# Tuning a helical minibinder against YtxJ

How do you cover a greasy protein surface without stranding the polar groups beside it? That is the problem at this site on the bacillithiol system redox-active protein YtxJ from Balneolaceae, where aromatic and aliphatic side chains lie near amides, charges and exposed backbone.

Target sequence: MGFFEGVKGMFSQSGADKAEEWQILEGKDSVDKLLSRSESTPQLIYKHSDRCSVCIFAKSNLEQQAGDISEATDMNFVDVISSRDVSNYIADKLNVRHESPQAILLNEGEVVWHASHGSVKAEPLMEVLRKN

Starting minibinder, 64 residues: SPYALSAAEMKVMMDAFQDAAMEVAKDDDDFTDRSMRRIMRRVGREFRKRGLADIFYRFMKQLQ

Here is the predicted structure of the unmutated complex.
């Protein structure tokens, strides 16, 4: 096992590829449904690429708190490699420039918080969720 | 393990790796063992500066 895999293993909860709390977004219809759901239930959108080292650590950061996060918001995952059109659609609909990693929080139909790259962390997300 | 990190210590370590990965990605975003070693060296330097070398040492011992 390479050195890289050893470090990733230190931050993995179970060796699973993704935490169970993630709902995978595929297709533009899923985004439209997510926007509708955001009117009554907060929606977190997380954009991810397995080709980006920052994304690996950002995903792990969020997943360490997935239990607490999922109690406060639905968690939606976008693979920006296989679903680039979905990622671009989200950027157009929400007027938030596409980044990866990127987290966007919707509440009552509005973007209330977003973060990119090194700023994608569970603690600031939870702070916003507590205030809402 | 005598090297185990607390949940709080692991969180500090995780945040530091994320920040270091962002800095390394500015000039080498290849997802390789080399880039991970560069990230690790940066975390080690930052932890020494912050007086947190023990946490970093214990983390390194767990990788072995």
């Amino acid at each position: 096992m390479g050195f890289f895999e050893g470090v990733k293993g230190m931050f993995s909860q179970s060796g699973a590829d993704k935490a169970e709390e993630w709902q995978i977004l595929e297709g533009k219809d899923s985004v439209d449904k997510l926007l509708s759901r955001s009117e009554s239930t907060p929606q977190l959108i997380y954009k991810h690429s397995d080709r980006c080292s920052v994304c690996i650590f950002a995903k792990s950061n969020l997943e360490q708190q997935a239990g607490d996060i999922s109690e406060a918001t639905d968690m939606n995952f976008v693979d920006v490699i296989s679903s680039r059109d979905v990622s671009n659609y989200i950027a157009d609909k929400l007027n938030v420039r596409h980044e990866s990693p990127q987290a966007i929080l919707l509440n009552e139909g509005e973007v209330v918080w977003h973060a990119s790259h090194g700023s994608v962390k569970a603690e600031p997300l939870m702070e916003v969720l507590r205030k809402n | 393990s005598p090297y185990a990190l607390s949940a709080a210590e692991m969180k500090v370590m995780m945040d530091a790796f994320q920040d270091a990965a962002m800095e390394v990605a500015k000039d080498d975003d290849d997802f390789t063992d080399r880039s991970m070693r560069r990230i690790m060296r940066r975390v080690g330097r930052e932890f020494r500066k912050r007086g947190l070398a023990d946490i970093f040492y214990r983390f390194m011992k767990q990788l072995q």

Every structure and every rise or fall in binding below is a computational prediction, and none has been checked by experiment. Each mutant is built on and compared with the best design so far, called the reference.

At the start, binder helix 1 runs across target F11 and F57 and reaches the polar target residues N61, K121 and E123. A loop leads into helix 2, which joins helix 3 in covering the target's hydrophobic N-terminal helix.

## 1. A21L/D33H

With A21L/D33H, computed binding goes down. Binder A21 in helix 1 sits against target V54 and F57, while binder D33 in helix 2 touches target F3 and hydrogen-bonds to the backbone of target F4. Leucine may be too bulky for the alanine's space, but the mutant has no reliable pose, and either mutation could be responsible.

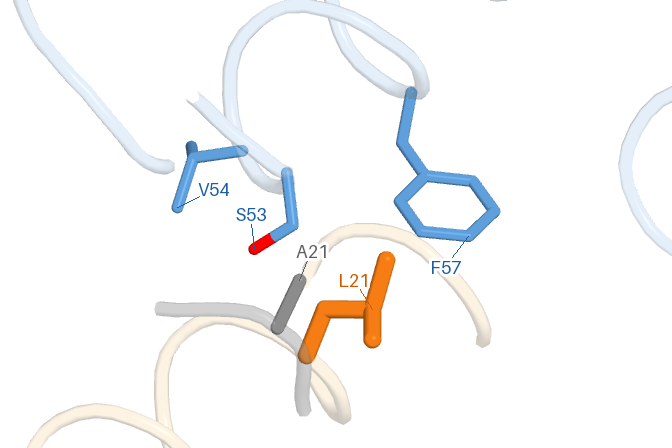
A21L overlaid on the reference pose near target S53, V54 and F57, with the old side chain gray, the new one orange and target residues blue. Throughout, dashed lines are the polar contacts of just the one model drawn; the discussion ignores those that don't recur across predictions.

## 2. D33G/M36Y

D33G/M36Y makes the modelled interface deteriorate. Binder M36 in helix 2 nestles among target F3, F4, V7 and F57, where a rigid tyrosine ring may fit poorly. Glycine also removes the hydrogen-bonding aspartate and tends to loosen helices. Both explanations are tentative, since this mutant cannot be placed with confidence.

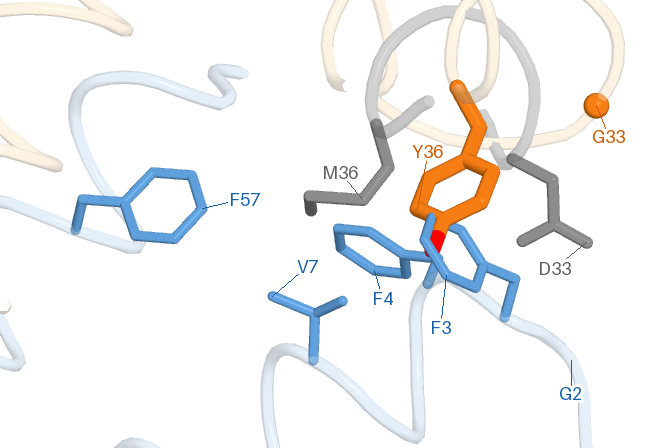
D33G/M36Y overlaid on the reference pose, with target G2, F3, F4, V7 and F57.

## 3. A21G/F31W

For A21G/F31W, predicted binding drops. Binder F31 reaches from the loop to target F4, S53 and I56. Tryptophan needs more room there, and glycine deletes the methyl group facing target V54 and F57. The mutant's pose is uncertain, so the cause stays open.

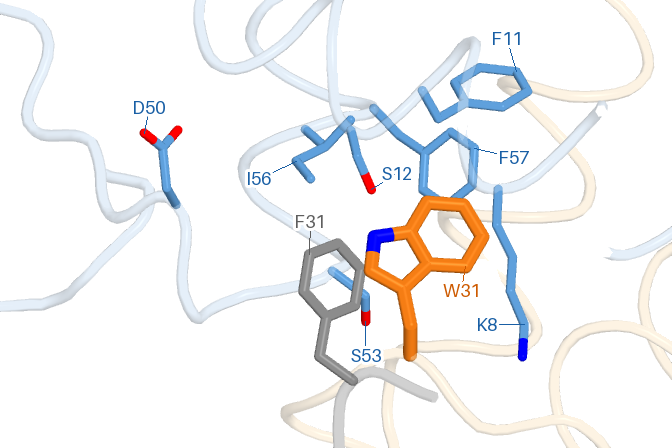
F31W with target K8, F11, S12, D50, S53, I56 and F57.

## 4. D19E/Q62I

D19E/Q62I leaves computed binding about the same. The longer acid in helix 1 keeps the salt bridge to target K121, and isoleucine in helix 3 touches target M10 as glutamine did. Binder D15 and Q18 lose some hydrogen bonding, with no evident net cost.

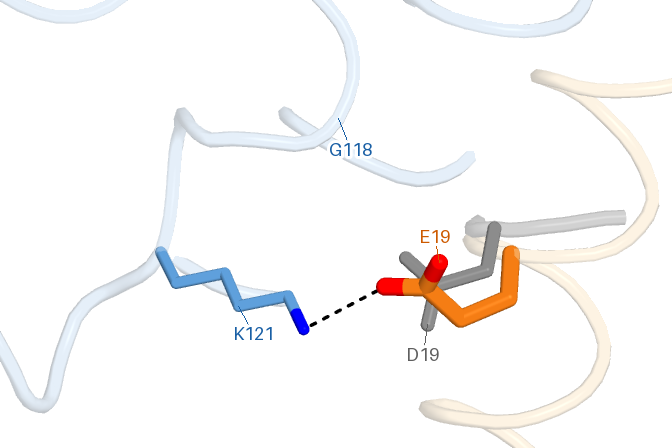
D19E beside target G118 and K121.

## 5. D29F/F31N

The loop mutations D29F/F31N make little difference to predicted binding. Asparagine gives up the packing of binder F31, while the new phenylalanine at position 29 settles against target C52, which aspartate only grazed. One may offset the other, though neither is tested alone. The starting design remains the reference.

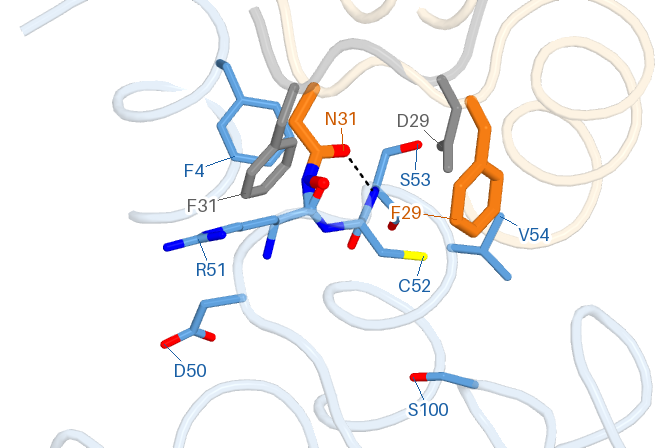
D29F/F31N with target F4, D50, R51, C52, S53, V54 and S100.

## 6. F17M/D33E

With F17M/D33E, computed binding goes up sharply, and this mutant becomes the reference. Binder M17 in helix 1 touches target F11 and F57, as phenylalanine did. Binder E33 rests on target F4 but lacks the aspartate's hydrogen bond to its backbone.

The neighbors shift too: binder F31 gains target V7, binder M36 gains target S53, and binder I39 reaches target F57, while some other contacts lapse. Flexible methionine may let the surfaces settle together, but the credit belongs to the pair.

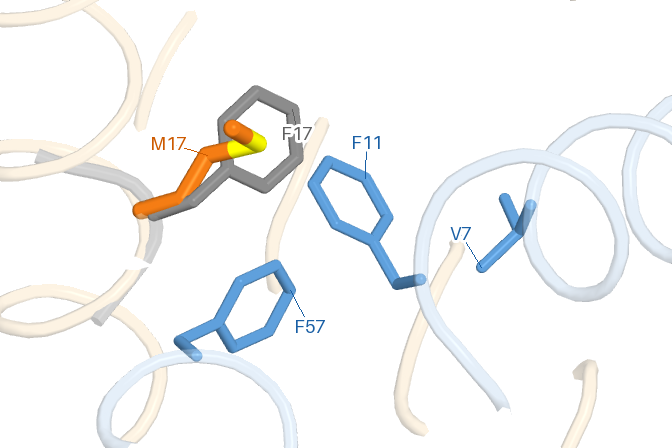
F17M among target V7, F11 and F57.

## 7. M36G/L63R

M36G/L63R causes a large deterioration of the modelled interface. Glycine abandons the methionine's contacts with target F3, F4, V7, S53 and F57. In helix 3, arginine touches target G6 and M10 but loses the leucine's hold on target F3 and V7. A cavity and a charge beside a hydrophobic patch are both plausible costs.

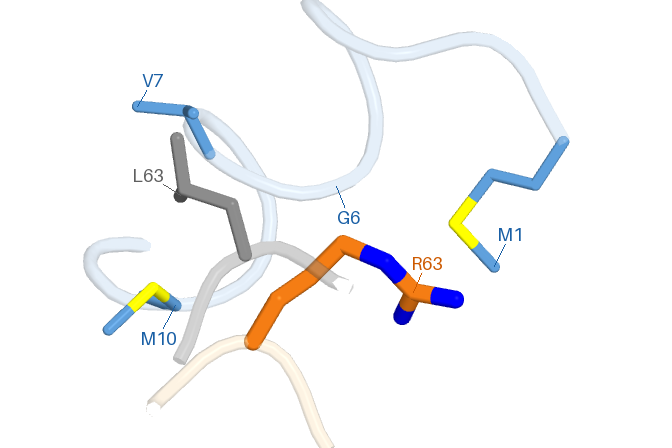
L63R near target M1, G6, V7 and M10, with the old binder overlaid on the new pose.

## 8. K11E/L63V

Under K11E/L63V, computed binding falls. Binder K11 in helix 1 forms a salt bridge with target E123, and glutamate replaces it with neighboring like charges. Valine still reaches target F3 and M10, trading target V7 for G6. Repulsion is a likely contributor, although the shorter hydrophobe may share the blame.

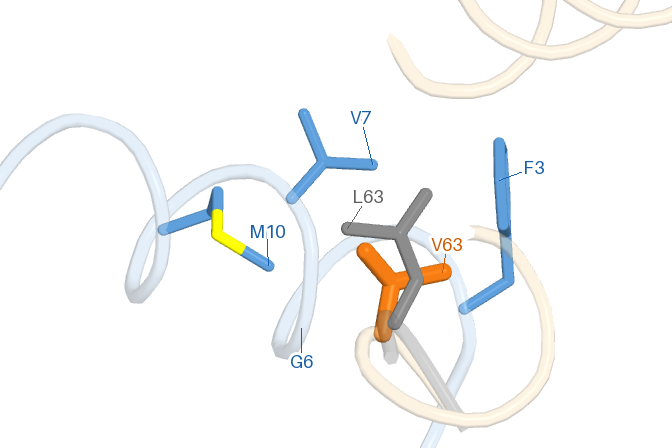
L63V against target F3, G6, V7 and M10.

## 9. D29V/Q62R

D29V/Q62R leaves the modelled interface about as good as before. Binder position 29 hydrogen-bonds to target S53 through its backbone, which valine can also do. Binder position 62 only brushes target M10 as either glutamine or arginine, so neither side chain seems to matter much here.

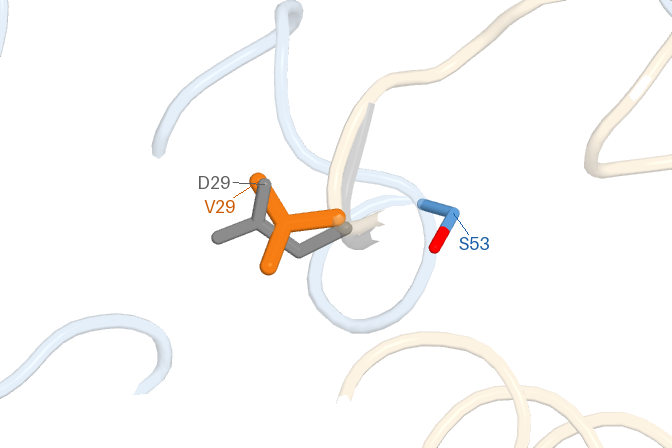
D29V next to target S53.

## 10. D30H/F31D

After D30H/F31D, predicted binding goes down steeply. In this reference, binder F31 lies against target F4, V7, K8, S12 and I56, and its backbone pairs with that of target R51. Neither new residue makes a lasting contact. Binder D30 was marginal, so the missing ring is the likelier cause. Mutant 5 tolerated that loss, but it began with a less engaged F31 and added another phenylalanine nearby.

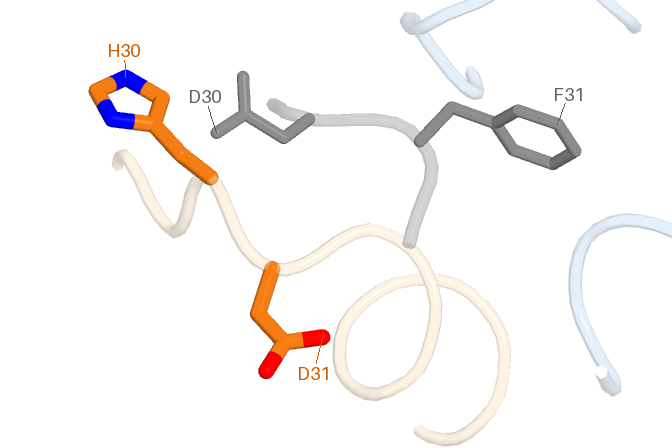
D30H/F31D with the old binder overlaid on the new pose and no target residue near enough to draw.

## 11. M14E/S35H

M14E/S35H sends computed binding far down. Binder M14 in helix 1 lies on target F11 and S60. Glutamate keeps the former contact and hydrogen-bonds to target S60, Q64 and the N61 backbone, yet those bonds may not repay the cost of stripping water from a carboxylate. Binder H35 in helix 2 finds no stable partner, and the salt bridge to target E123 disappears.

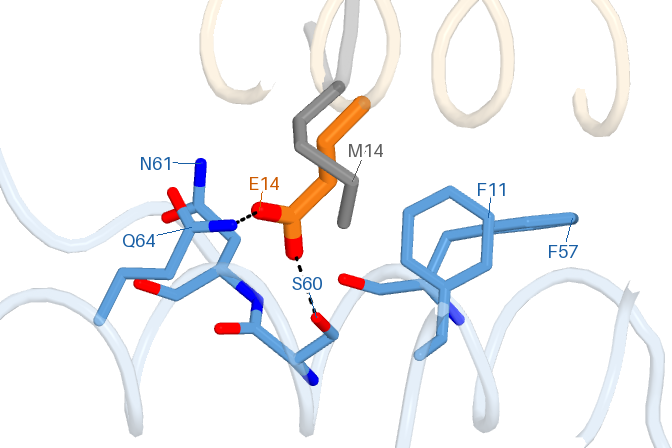
M14E with target F11, F57, S60, N61 and Q64.

## 12. M22V/D30E

With M22V/D30E, the modelled interface improves, and both mutations are carried forward. Valine in helix 1 retains target V54 and H117 while letting go of target G118. Binder position 30 stays peripheral, and binder F31 picks up target Q13. A compact side chain may do the job with less loss of freedom, but the contacts do not clearly explain the gain.

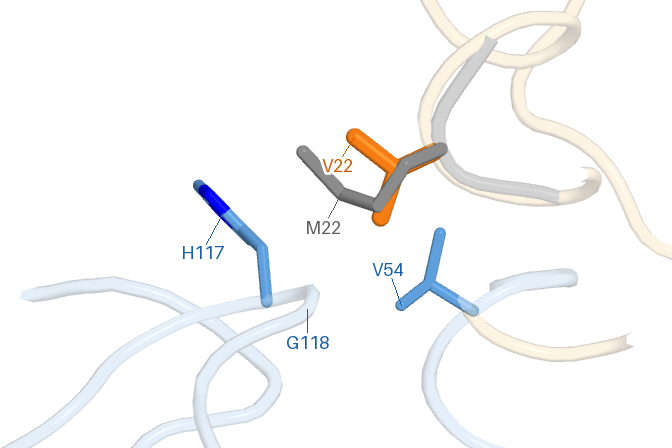
M22V beside target V54, H117 and G118.

## 13. M17R/E30D

M17R/E30D holds predicted binding roughly level. Arginine keeps the contact with target F57, presumably through its aliphatic stem, but loses target F11. Binder position 30 still only skims target R51 and S53. That this reversion is tolerated hints that valine mattered more in mutant 12, although M17R clouds the comparison.

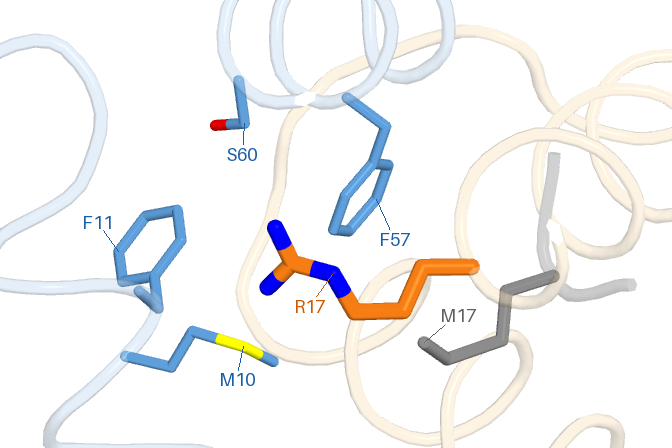
M17R near target M10, F11, F57 and S60.

## 14. S35Q/R37L

The helix 2 pair S35Q/R37L lowers computed binding. Leucine touches target F3 just as arginine did, and glutamine loses only the serine's glancing contact with target S53. These small differences do not account for the decline.

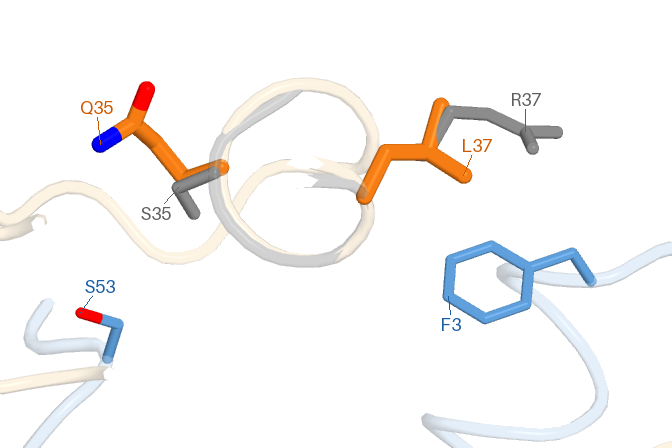
S35Q/R37L with target F3 and S53.

## 15. E33M/M36L

With E33M/M36L, the modelled interface deteriorates. Binder position 33 still meets target F4. Binder L36 keeps target F3, F4 and V7 but no longer reaches target S53 or F57. Methionine's longer, unbranched chain seems suited to bridging these two target helices, consistent with the declines in the mutants carrying tyrosine or glycine here.

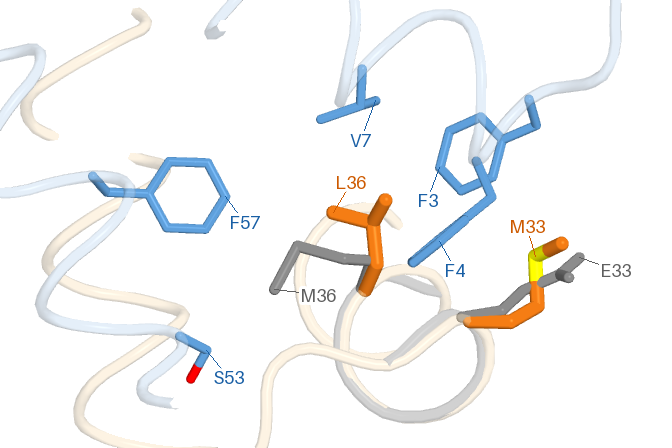
E33M/M36L among target F3, F4, V7, S53 and F57.

## 16. M17G/Q62V

M17G/Q62V produces no appreciable change in computed binding. Glycine loses target F11 and scarcely reaches target F57, while valine gains contact with target M10 and might compensate. Alongside mutant 13, this suggests that methionine is not essential at binder position 17. Mutant 6 may owe more to removing phenylalanine, or to D33E.

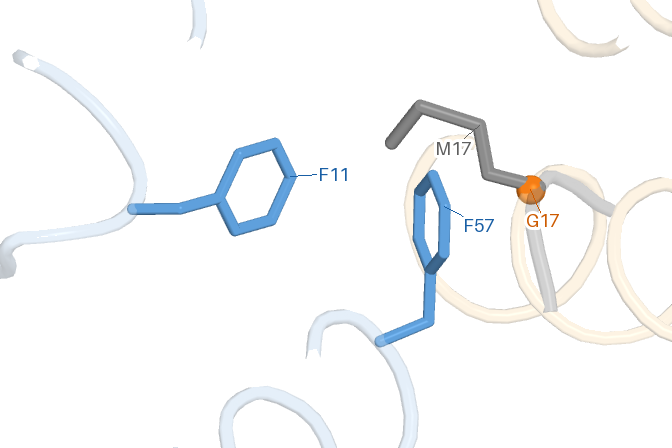
M17G facing target F11 and F57.

## 17. A25R/D28K

For A25R/D28K, predicted binding falls a long way. Arginine in helix 1 adds packing with target V54 and a hydrogen bond to target H117, where alanine made little contact. Lysine in the loop finds no partner, and binder D29 loses a backbone hydrogen bond to target S53. Added bulk or positive charge may disturb the loop, but the contacts alone do not explain so large a drop.

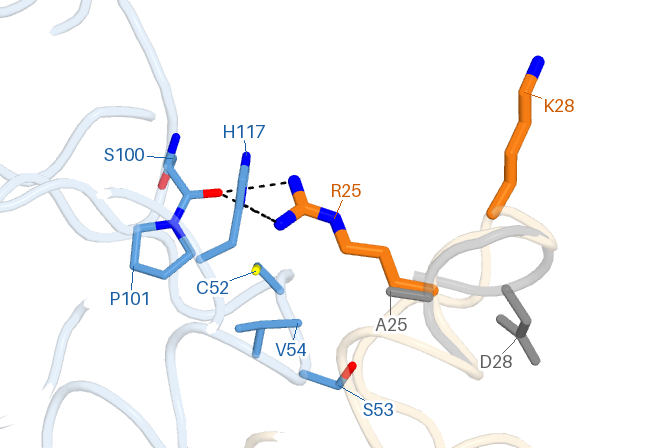
A25R/D28K with target C52, S53, V54, S100, P101 and H117.

## 18. Q18R/D19E

Q18R/D19E makes the modelled interface deteriorate severely. Binder Q18 in helix 1 fits against target F57, A58 and K121, and hydrogen-bonds to target N61 and the backbones of target H117 and V120. Arginine loses all of this, and the salt bridges to target K121 and E123 go too.

Because D19E was tolerated in mutant 4, Q18R is the probable cause. Glutamine's amide both donates and accepts hydrogen bonds, whereas the larger guanidinium only donates.

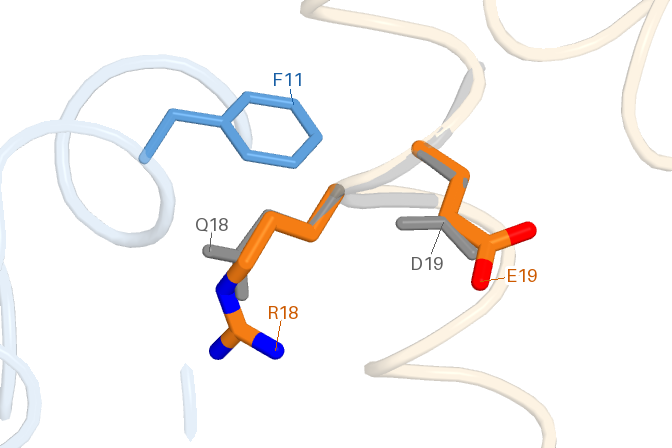
Q18R/D19E and target F11, with the old binder overlaid on the new pose.

## 19. M14I/D29P

With M14I/D29P, computed binding goes up, giving a new reference. Isoleucine leaves target F11 and lies against target S60, N61 and Q64, without the charge that glutamate brought there. Proline preserves the backbone hydrogen bonds to target S53 and may stiffen the loop in a useful shape. Their separate contributions are unknown.

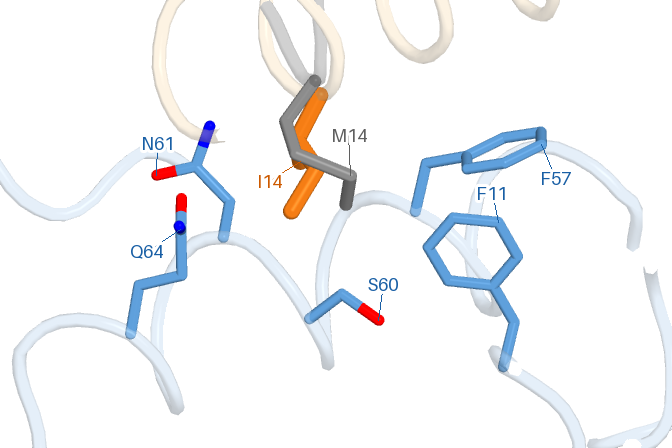
M14I with target F11, F57, S60, N61 and Q64.

## What this target wants from a binder

The best design overall carries M14I/F17M/M22V/D29P/D30E/D33E, and its predicted binding is far above that of the start.

Final sequence: SPYALSAAEMKVMIDAMQDAAVEVAKDDPEFTERSMRRIMRRVGREFRKRGLADIFYRFMKQLQ

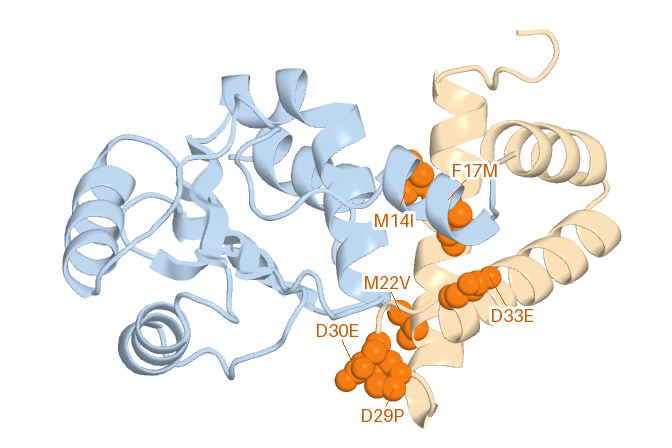
The final complex, with the target pale blue, the binder pale orange and side chains that differ from the start as orange spheres.

The predictions favor a hydrophobic center built on binder F31 and M36: an aromatic ring in the loop and a long, flexible chain spanning two target helices. Binder I39, M40, F59, M60 and L63 extend that cover. On the polar side, they favor glutamine at binder position 18, supported by binder D15, with a positive residue at 11 opposite target E123 and an acid at 19 opposite target K121.

Compact nonpolar residues suit binder positions 14, 21 and 22 in the models, and proline fits at 29, where the backbone makes the contact. Binder positions 17 and 62 accept varied side chains.

Since mutations came in pairs, the warnings are inferences. The predictions disfavor acids at binder positions 11, 14 and 31, arginine at 18, replacing M36, and extra positive charge around 25 and 28. They also caution against judging a mutation by its new hydrogen bonds, which can accompany a much poorer modelled interface.